User: The target is DNA-directed RNA polymerase subunit Rpo4 from Candidatus Pacearchaeota, possibly one domain of it: MIKSKEPITLAEVRDICKDKEENEKAKQILSYAKQFSKLKTEDALKLKKELQELGIAKLRALHIVKIIDVMPEDADDVRKIFVDDISLNQDEISKILETVKKYNE

The starting nanobody, numbered sequentially along its chain, is: EVQLQASGGGLVQAGGSLRLSCAASRSLYSFILMGWYRQAPGKQRELVASIMVGGGTNYPDSVKGRFAISRDNAENTVYLQMNSLKPEDTAVYYCNTIDYNLIAFWGQGTQVTVSS

Predicted structure:
């Protein structure tokens, strides 16, 4: 029935995992998530839903997770996330930034 | 591609026990995290148990002491032992895994119904 794969935000990784991980590669990933995640998991998931609801066909699940993990502040930030990947027009970029700004403090 | 097959749900009386199984199509060592979630009608999906590749586990207070996650690496299977079941545990239960590229894979749900 439901068969899915989806990227997971750094905030989600930070909050699911326990401190005492002995696997070295997993430890590096967990440390990175703790250092660089920007939102509470609740807010990251709300932002994910809101970005999905913008209906921007070019945005795949991985792009949405990158936006959440980066929390871009201006159009240049958005363009840098997607250099050599997708090309967003100004209307699409503006919608993304307006949505992200709701979660800035 | 990762496939997850959850099973073991059913109808049980309050106070009873069930064990859920989640068979993975790949070695469990390829994941940093494996977990069980549940979703009751009209509610948001919630984590009920997780286990890290190194063996550490985590539980929310609502199930702590009653639920236990475990794994069998030789059989590529994750288990959820549910004891002292309550009607409020009634939900569809889902397993997931997260790989080293931070991709979550989800299995189909299995229904657990706890009658009073």
């Amino acid at each position: 029935m439901i068969k899915s794969k989806e990227p997971i935000t750094l905030a989600e990784v930070r909050d699911i995992c326990k401190d005492k991980e002995e696997n070295e590669k997993a430890k590096q990933i967990l440390s990175y998530a703790k250092q660089f995640s920007k939102l509470k998991t609740e807010d990251a998931l709300k932002l994910k839903k809101e970005l999905q609801e913008l209906g921007i066909a070019k945005l795949r699940a991985l792009h949405i997770v990158k936006i959440i993990d980066v929390m871009p502040e201006d159009a240049d930030d958005v363009r840098k996330i997607f250099v050599d990947d997708i090309s967003l027009n100004q209307d699409e970029i503006s919608k993304i930034l307006e949505t992200v700004k709701k979660y800035n403090e | 591609e990762v496939q997850l097959q959850a099973s073991g749900g059913g109808l049980v009386q309050a106070g009873g026990s069930l064990r859920l199984s989640c068979a993975a199509s790949r070695s469990l060592y390829s994941f940093i995290l494996m977990g069980w979630y549940r979703q009751a009608p009209g509610k948001q999906r919630e984590l009920v148990a997780s286990i890290m590749v190194g063996g550490g586990t985590n539980y929310p207070d609502s199930v702590k002491g009653r639920f236990a996650i475990s794994r069998d690496n030789a059989e590529n299977t994750v288990y959820l032992q549910m004891n002292s079941l309550k009607p409020e545990d009634t939900a569809v239960y889902y397993c997931n895994t997260i790989d080293y590229n931070l991709i979550a894979f989800w299995g189909q749900g299995t229904q657990v119904t706890v009658s009073s």

Where do they meet?

Model: The binder's CDR3 and neighbouring framework pair backbones with the target's N-terminal segment, at S4, E6 and I8. CDR1, CDR2 and binder Y100 cover a helix-and-loop surface from target V13 to I29. All structures here come from models, and all binding effects are computed from them, not measured.

User: Which way does S50W, in CDR2, move binding?

Model: Downward, by prediction. Serine only grazes target I16, whereas tryptophan packs against it. Binder W106 gains a backbone hydrogen bond to target K3 but stops packing on target E6. The contacts don't clearly explain the decline.

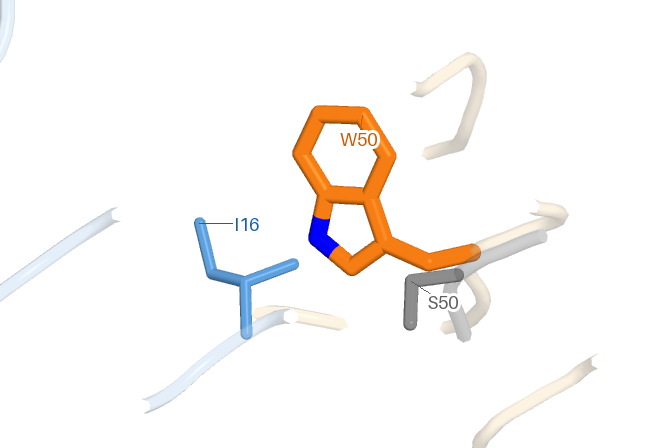
S50W beside target I16, with the old side chain gray, the new one orange and target residues blue. In every panel, a dashed line is a polar contact in that particular model; the description keeps to bonds found in a majority of the models.

User: Should I expect V53Y, A104Y and F105I together to change binding?

Model: Yes, much for the worse in the model. The original residues touch target N23, E6 and K5 respectively. The variant has no reliable placement, so its contacts are unknown.

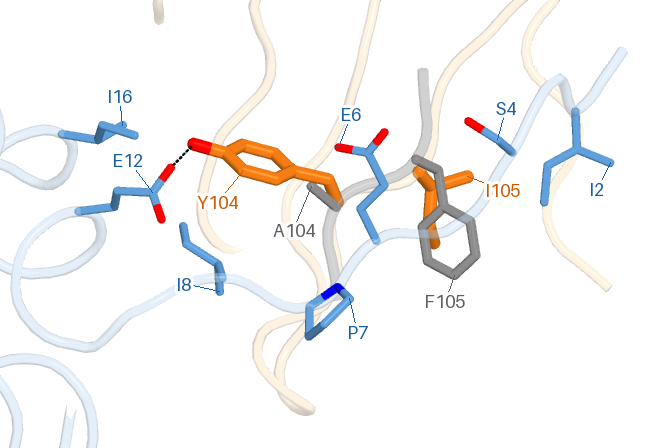
A104Y and F105I near target S4, E6 and P7.

User: Is L33Q with L102A and F105D a gain or a loss?

Model: A large predicted loss, again without a trustworthy pose. The substitutions remove hydrophobic side chains from beside target I16, V13 and K5, which may leave too little nonpolar contact.

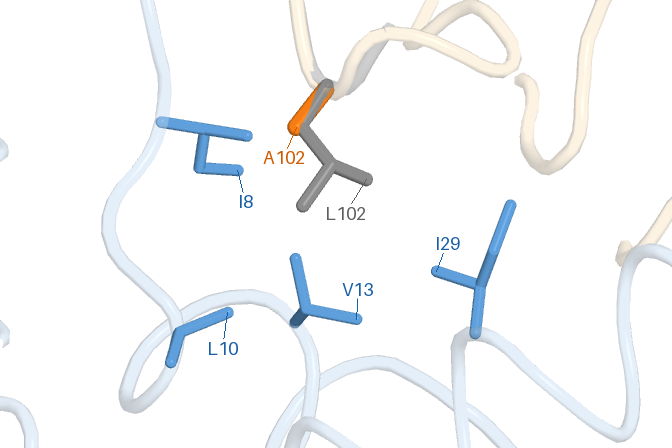
L102A, laid onto the earlier design's pose, near target I8, L10 and V13.

User: What direction does S50M take?

Model: Predicted binding improves. Methionine packs on target I16, and binder M52 reaches target L30. Its flexible chain may fit where tryptophan's rigid ring is awkward. This becomes the working design.

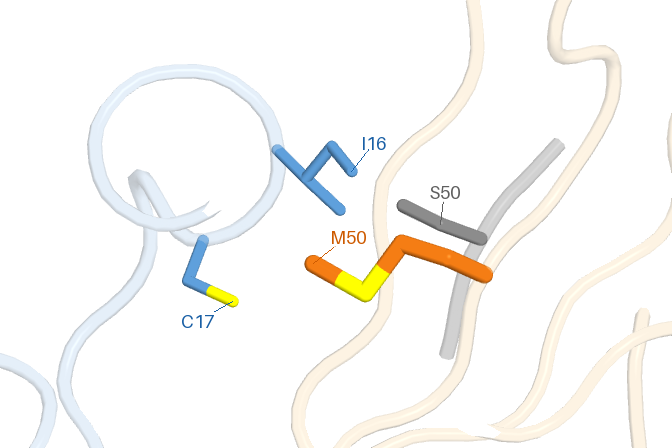
S50M beside target I16 and C17.

User: Do G54A, G56N and A104I leave binding intact?

Model: No, it is predicted to weaken. They add packing on target E22, a hydrogen bond to target K20's backbone and packing on target E6, respectively. However, binder I32 loses target A26 and binder M52 loses target L30, perhaps offsetting those additions.

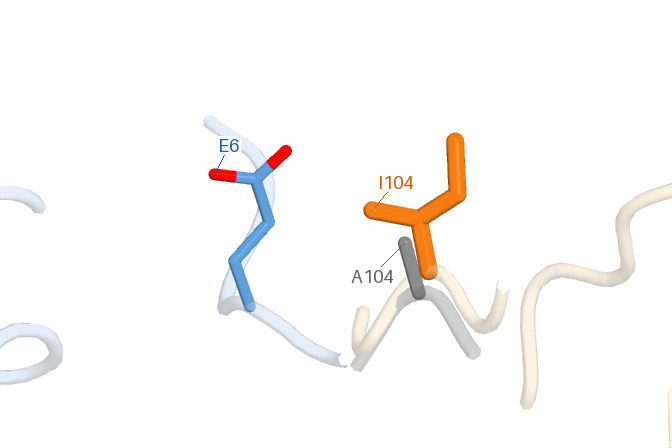
A104I beside target E6.

User: Does F105L, in CDR3, help or hurt?

Model: Seemingly neither; the prediction is a wash. Leucine keeps phenylalanine's packing on target K5 and adds target I2, so the ring appears dispensable. The working design keeps F105.

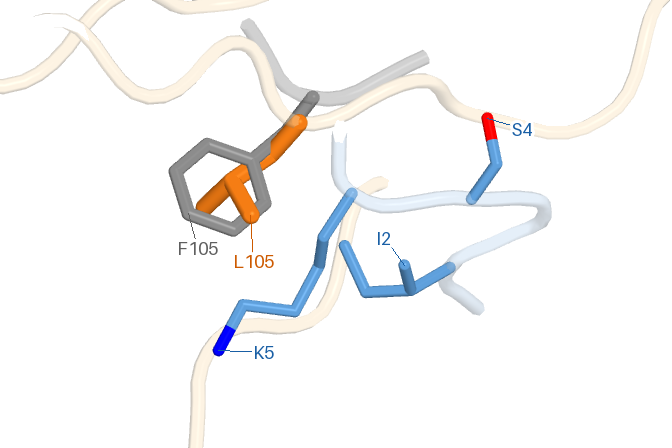
F105L near target I2, S4 and K5.

User: Which way does binding go with M50R?

Model: Upward, in the model. Packing on target I16 gives way to a salt bridge with target D19. That charge pairing may outweigh two lost contacts, binder I32 with target A26 and binder M52 with target L30. R50 is carried forward.

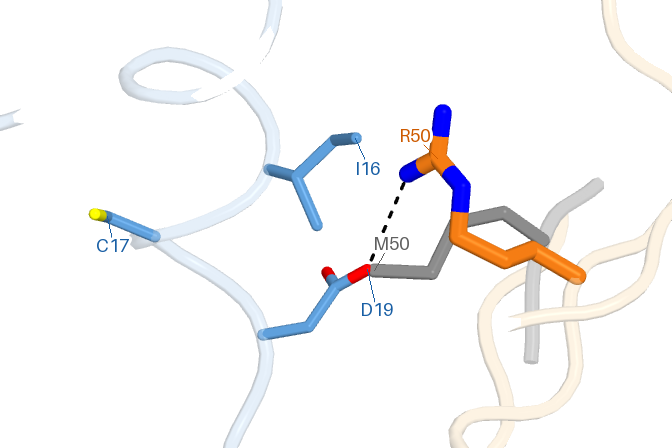
M50R near target I16, C17 and D19.

User: Would R50Y, I98L and Y100K alter binding?

Model: They are predicted to damage it badly, leaving no dependable pose. They remove the charge facing target D19, reshape the side chain on target I8 and take the ring off target K25, A26 and I29. Their shares can't be separated.

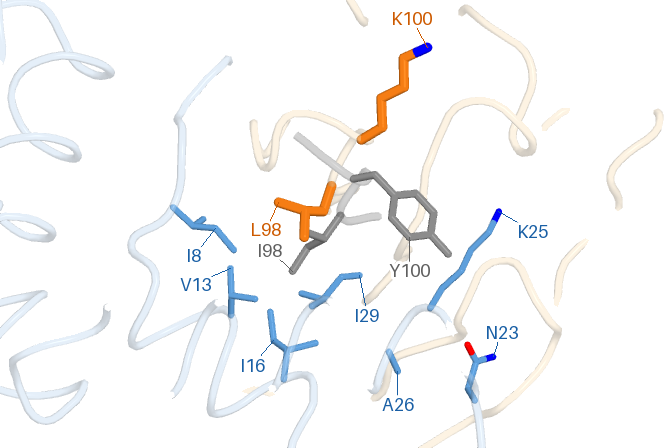
Y100K and I98L near target I8, K25, A26 and I29.

User: Is A104T a gain or a loss?

Model: A predicted loss. The backbone bond to target E6 survives, but threonine adds no contact, and binder M52 loses target E21. Little changes locally, so the cause is unclear.

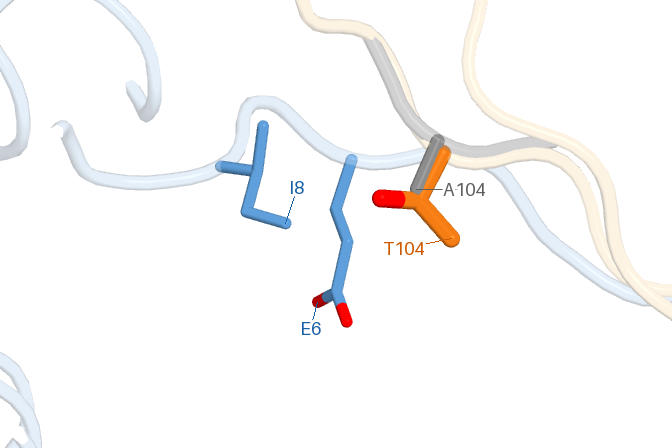
A104T beside target E6 and I8.

User: Where do V53T, G56V and I98V take binding?

Model: It deteriorates in the model. Binder positions 53 and 98 still meet target N23 and I8, and V56 packs on target K20, which glycine only brushes. Lost packing elsewhere may matter more: binder I32 leaves target I29, and binder M52 leaves target E21.

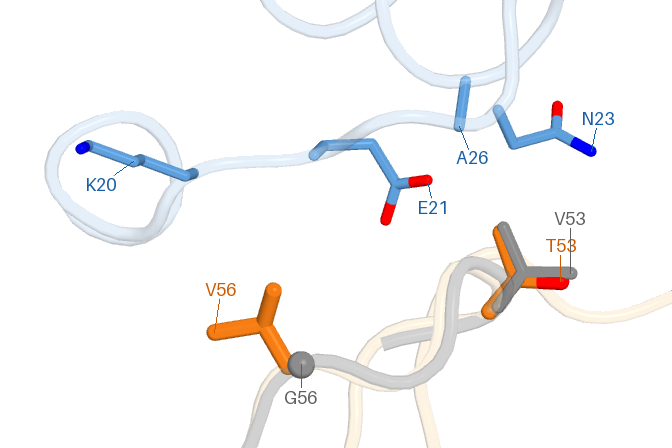
V53T and G56V near target K20, E21 and N23.

User: Does binding change with I32L, Y100W and A104Y?

Model: Yes, it is expected to fall sharply. Binder L32 trades target I29 for C17 and A26, and binder Y104 reaches target I8. Tryptophan keeps tyrosine's packing but loses its hydrogen bond to target N23, one possible contributor.

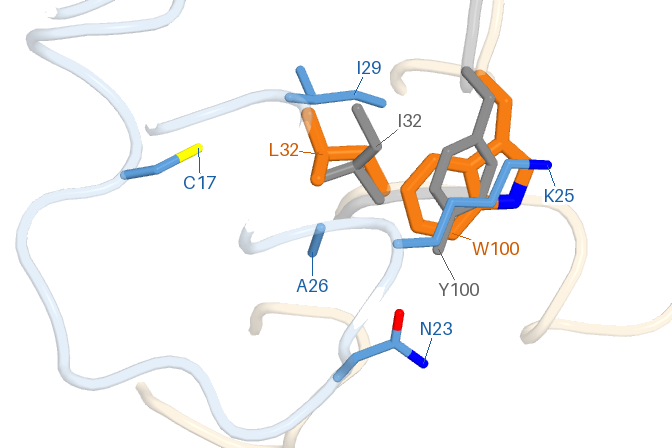
Y100W and I32L near target C17, N23, A26 and I29.

User: Does M52Y, in CDR2, help or hurt?

Model: It hurts greatly, by prediction. Methionine lies against target I16, D19 and E21. Tyrosine hydrogen-bonds to I16's backbone and packs on I16, C17 and K18 instead. A rigid ring may follow this target loop less well.

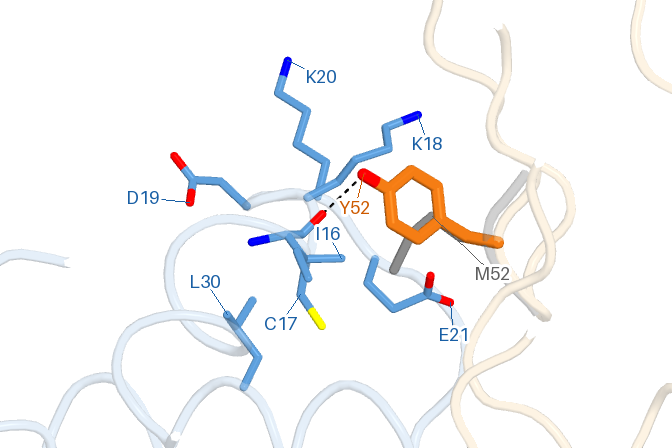
M52Y beside target I16 through E21.

User: What is the direction for M52F, L102M and F105Q?

Model: Steeply downward, as modelled. Binder F52 loses target D19, M102 adds target L10, and Q105 still meets target K5. This fits a dislike of rings at 52, though the round doesn't isolate that.

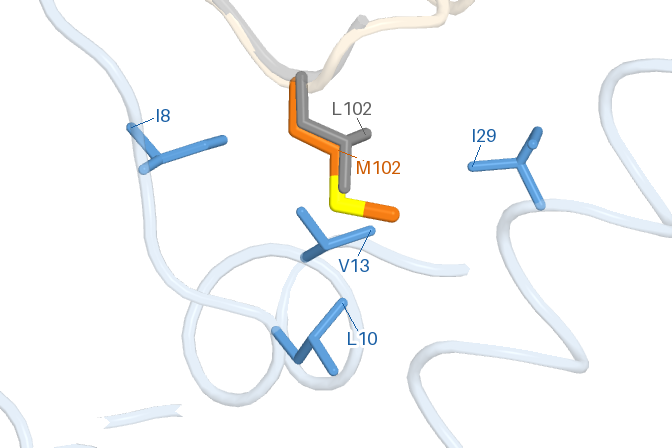
L102M near target I8, L10, V13 and I29.

User: Should L102I, in CDR3, leave binding intact?

Model: No, predicted binding is far worse. Isoleucine keeps the backbone bond to target I8 and packing on V13, and adds packing on I8 and I29. The contacts don't explain the drop; branching beside the backbone might strain the fit.

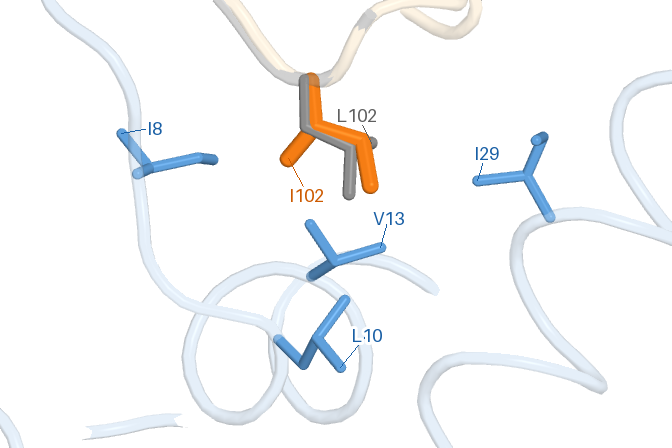
L102I among target I8, L10, V13 and I29.

User: Is I103E a gain or a loss?

Model: A large computed loss. Packing on target K5 and P7 is replaced by a salt bridge to K5, and the binder shifts. An exposed charge pair probably can't replace that nonpolar cover.

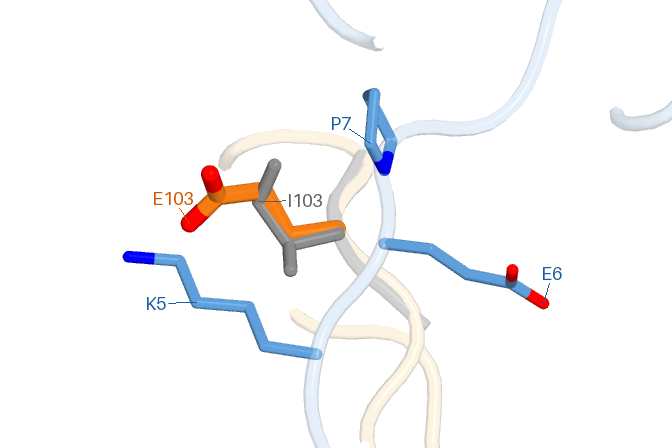
I103E beside target K5, E6 and P7.

User: How does binding move with Y100R, A104V and F105W?

Model: Far downward, in the prediction. Binder V104 adds target I8 and W105 stays on target K5, but R100 loses target N23 and A26. Placing a positive charge beside target K25 may also contribute.

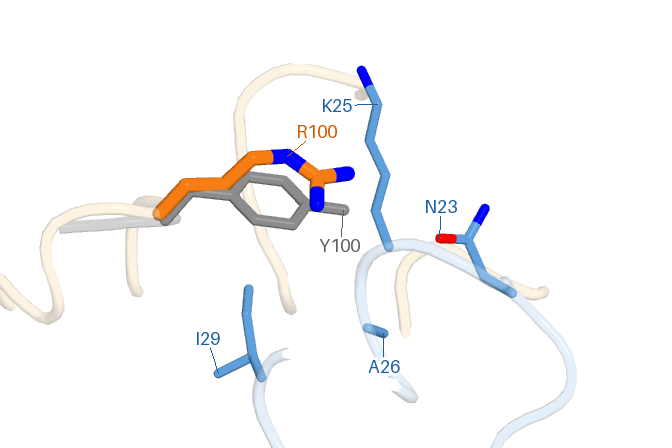
Y100R near target N23, K25, A26 and I29.

User: Do I32L, L33A and F105L change binding?

Model: Yes, for the better, by prediction. In CDR1, L32 moves from target I29 to I16 and A26, while the smaller A33 nearly releases I16. L105 stays on target K5, and framework Q3 and L4 gain hydrogen bonds to target M1's backbone. Alanine may make room for leucine, but no substitution can be credited alone. All three join the working design.

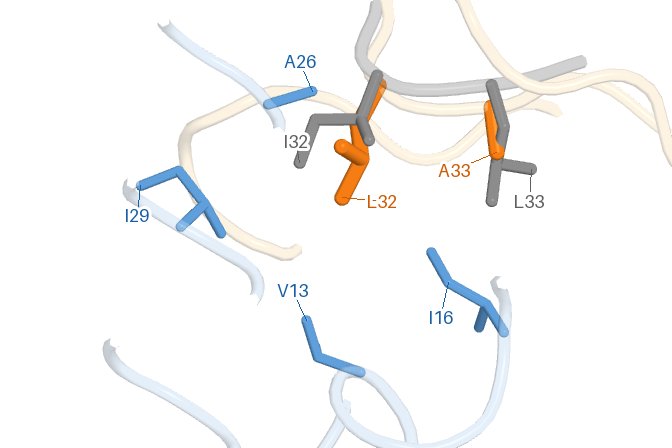
I32L and L33A near target V13, I16, A26 and I29.

User: Are L32I, V53R and L102Q a gain or a loss?

Model: A predicted loss. Binder R53 adds target E21 and A26, and Q102 hydrogen-bonds to target D69. But Q102 gives up target V13, binder I32 gives up target I16, and framework contacts with target M1, I2 and E6 are lost. Polar additions may not repay the lost packing.

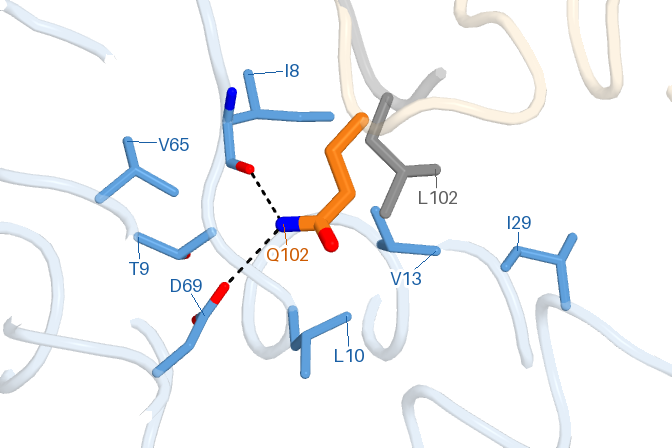
L102Q near target I8, L10, V13 and D69.

User: Which design comes out best?

Model: The one carrying I32L, L33A, S50R and F105L, predicted to bind far better than the start, with a confidently modelled interface: EVQLQASGGGLVQAGGSLRLSCAASRSLYSFLAMGWYRQAPGKQRELVARIMVGGGTNYPDSVKGRFAISRDNAENTVYLQMNSLKPEDTAVYYCNTIDYNLIALWGQGTQVTVSS

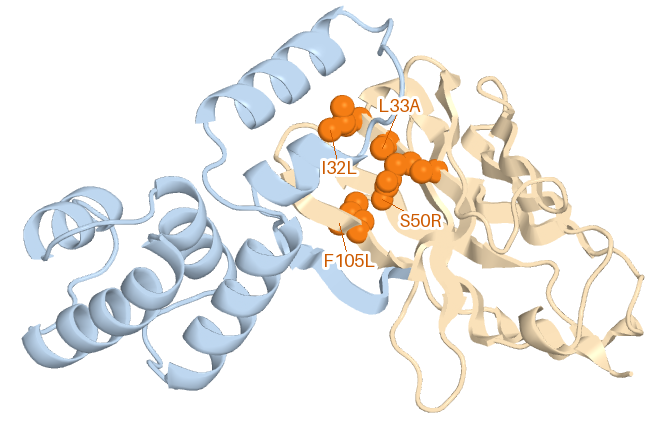
The final complex, with the target pale blue, the binder pale orange and side chains differing from the start as orange spheres.

User: What does this target want from a binder?

Model: The predictions favor backbone pairing along the target's N-terminal segment, through binder L4, L102, A104 and W106, alongside nonpolar cover of target V13, I16, A26 and I29 by binder L32, M52, I98, Y100 and L102.

They favor leucine at binder position 102, nonpolar isoleucine at 103, small alanine at 104 and flexible methionine at 52. Position 105 accepts leucine or phenylalanine, and L32 with A33 does well as a pair. Tyrosine at 100 seems worth keeping, though it is only ever replaced in combination. Arginine does best at 50, but in the final model it packs on target I16 without the D19 salt bridge, so that bridge may not be the whole reason.

They disfavor tryptophan at 50, rings at 52, isoleucine at 102, glutamate at 103 and threonine at 104. Extra contacts alone are a poor guide to predicted binding here.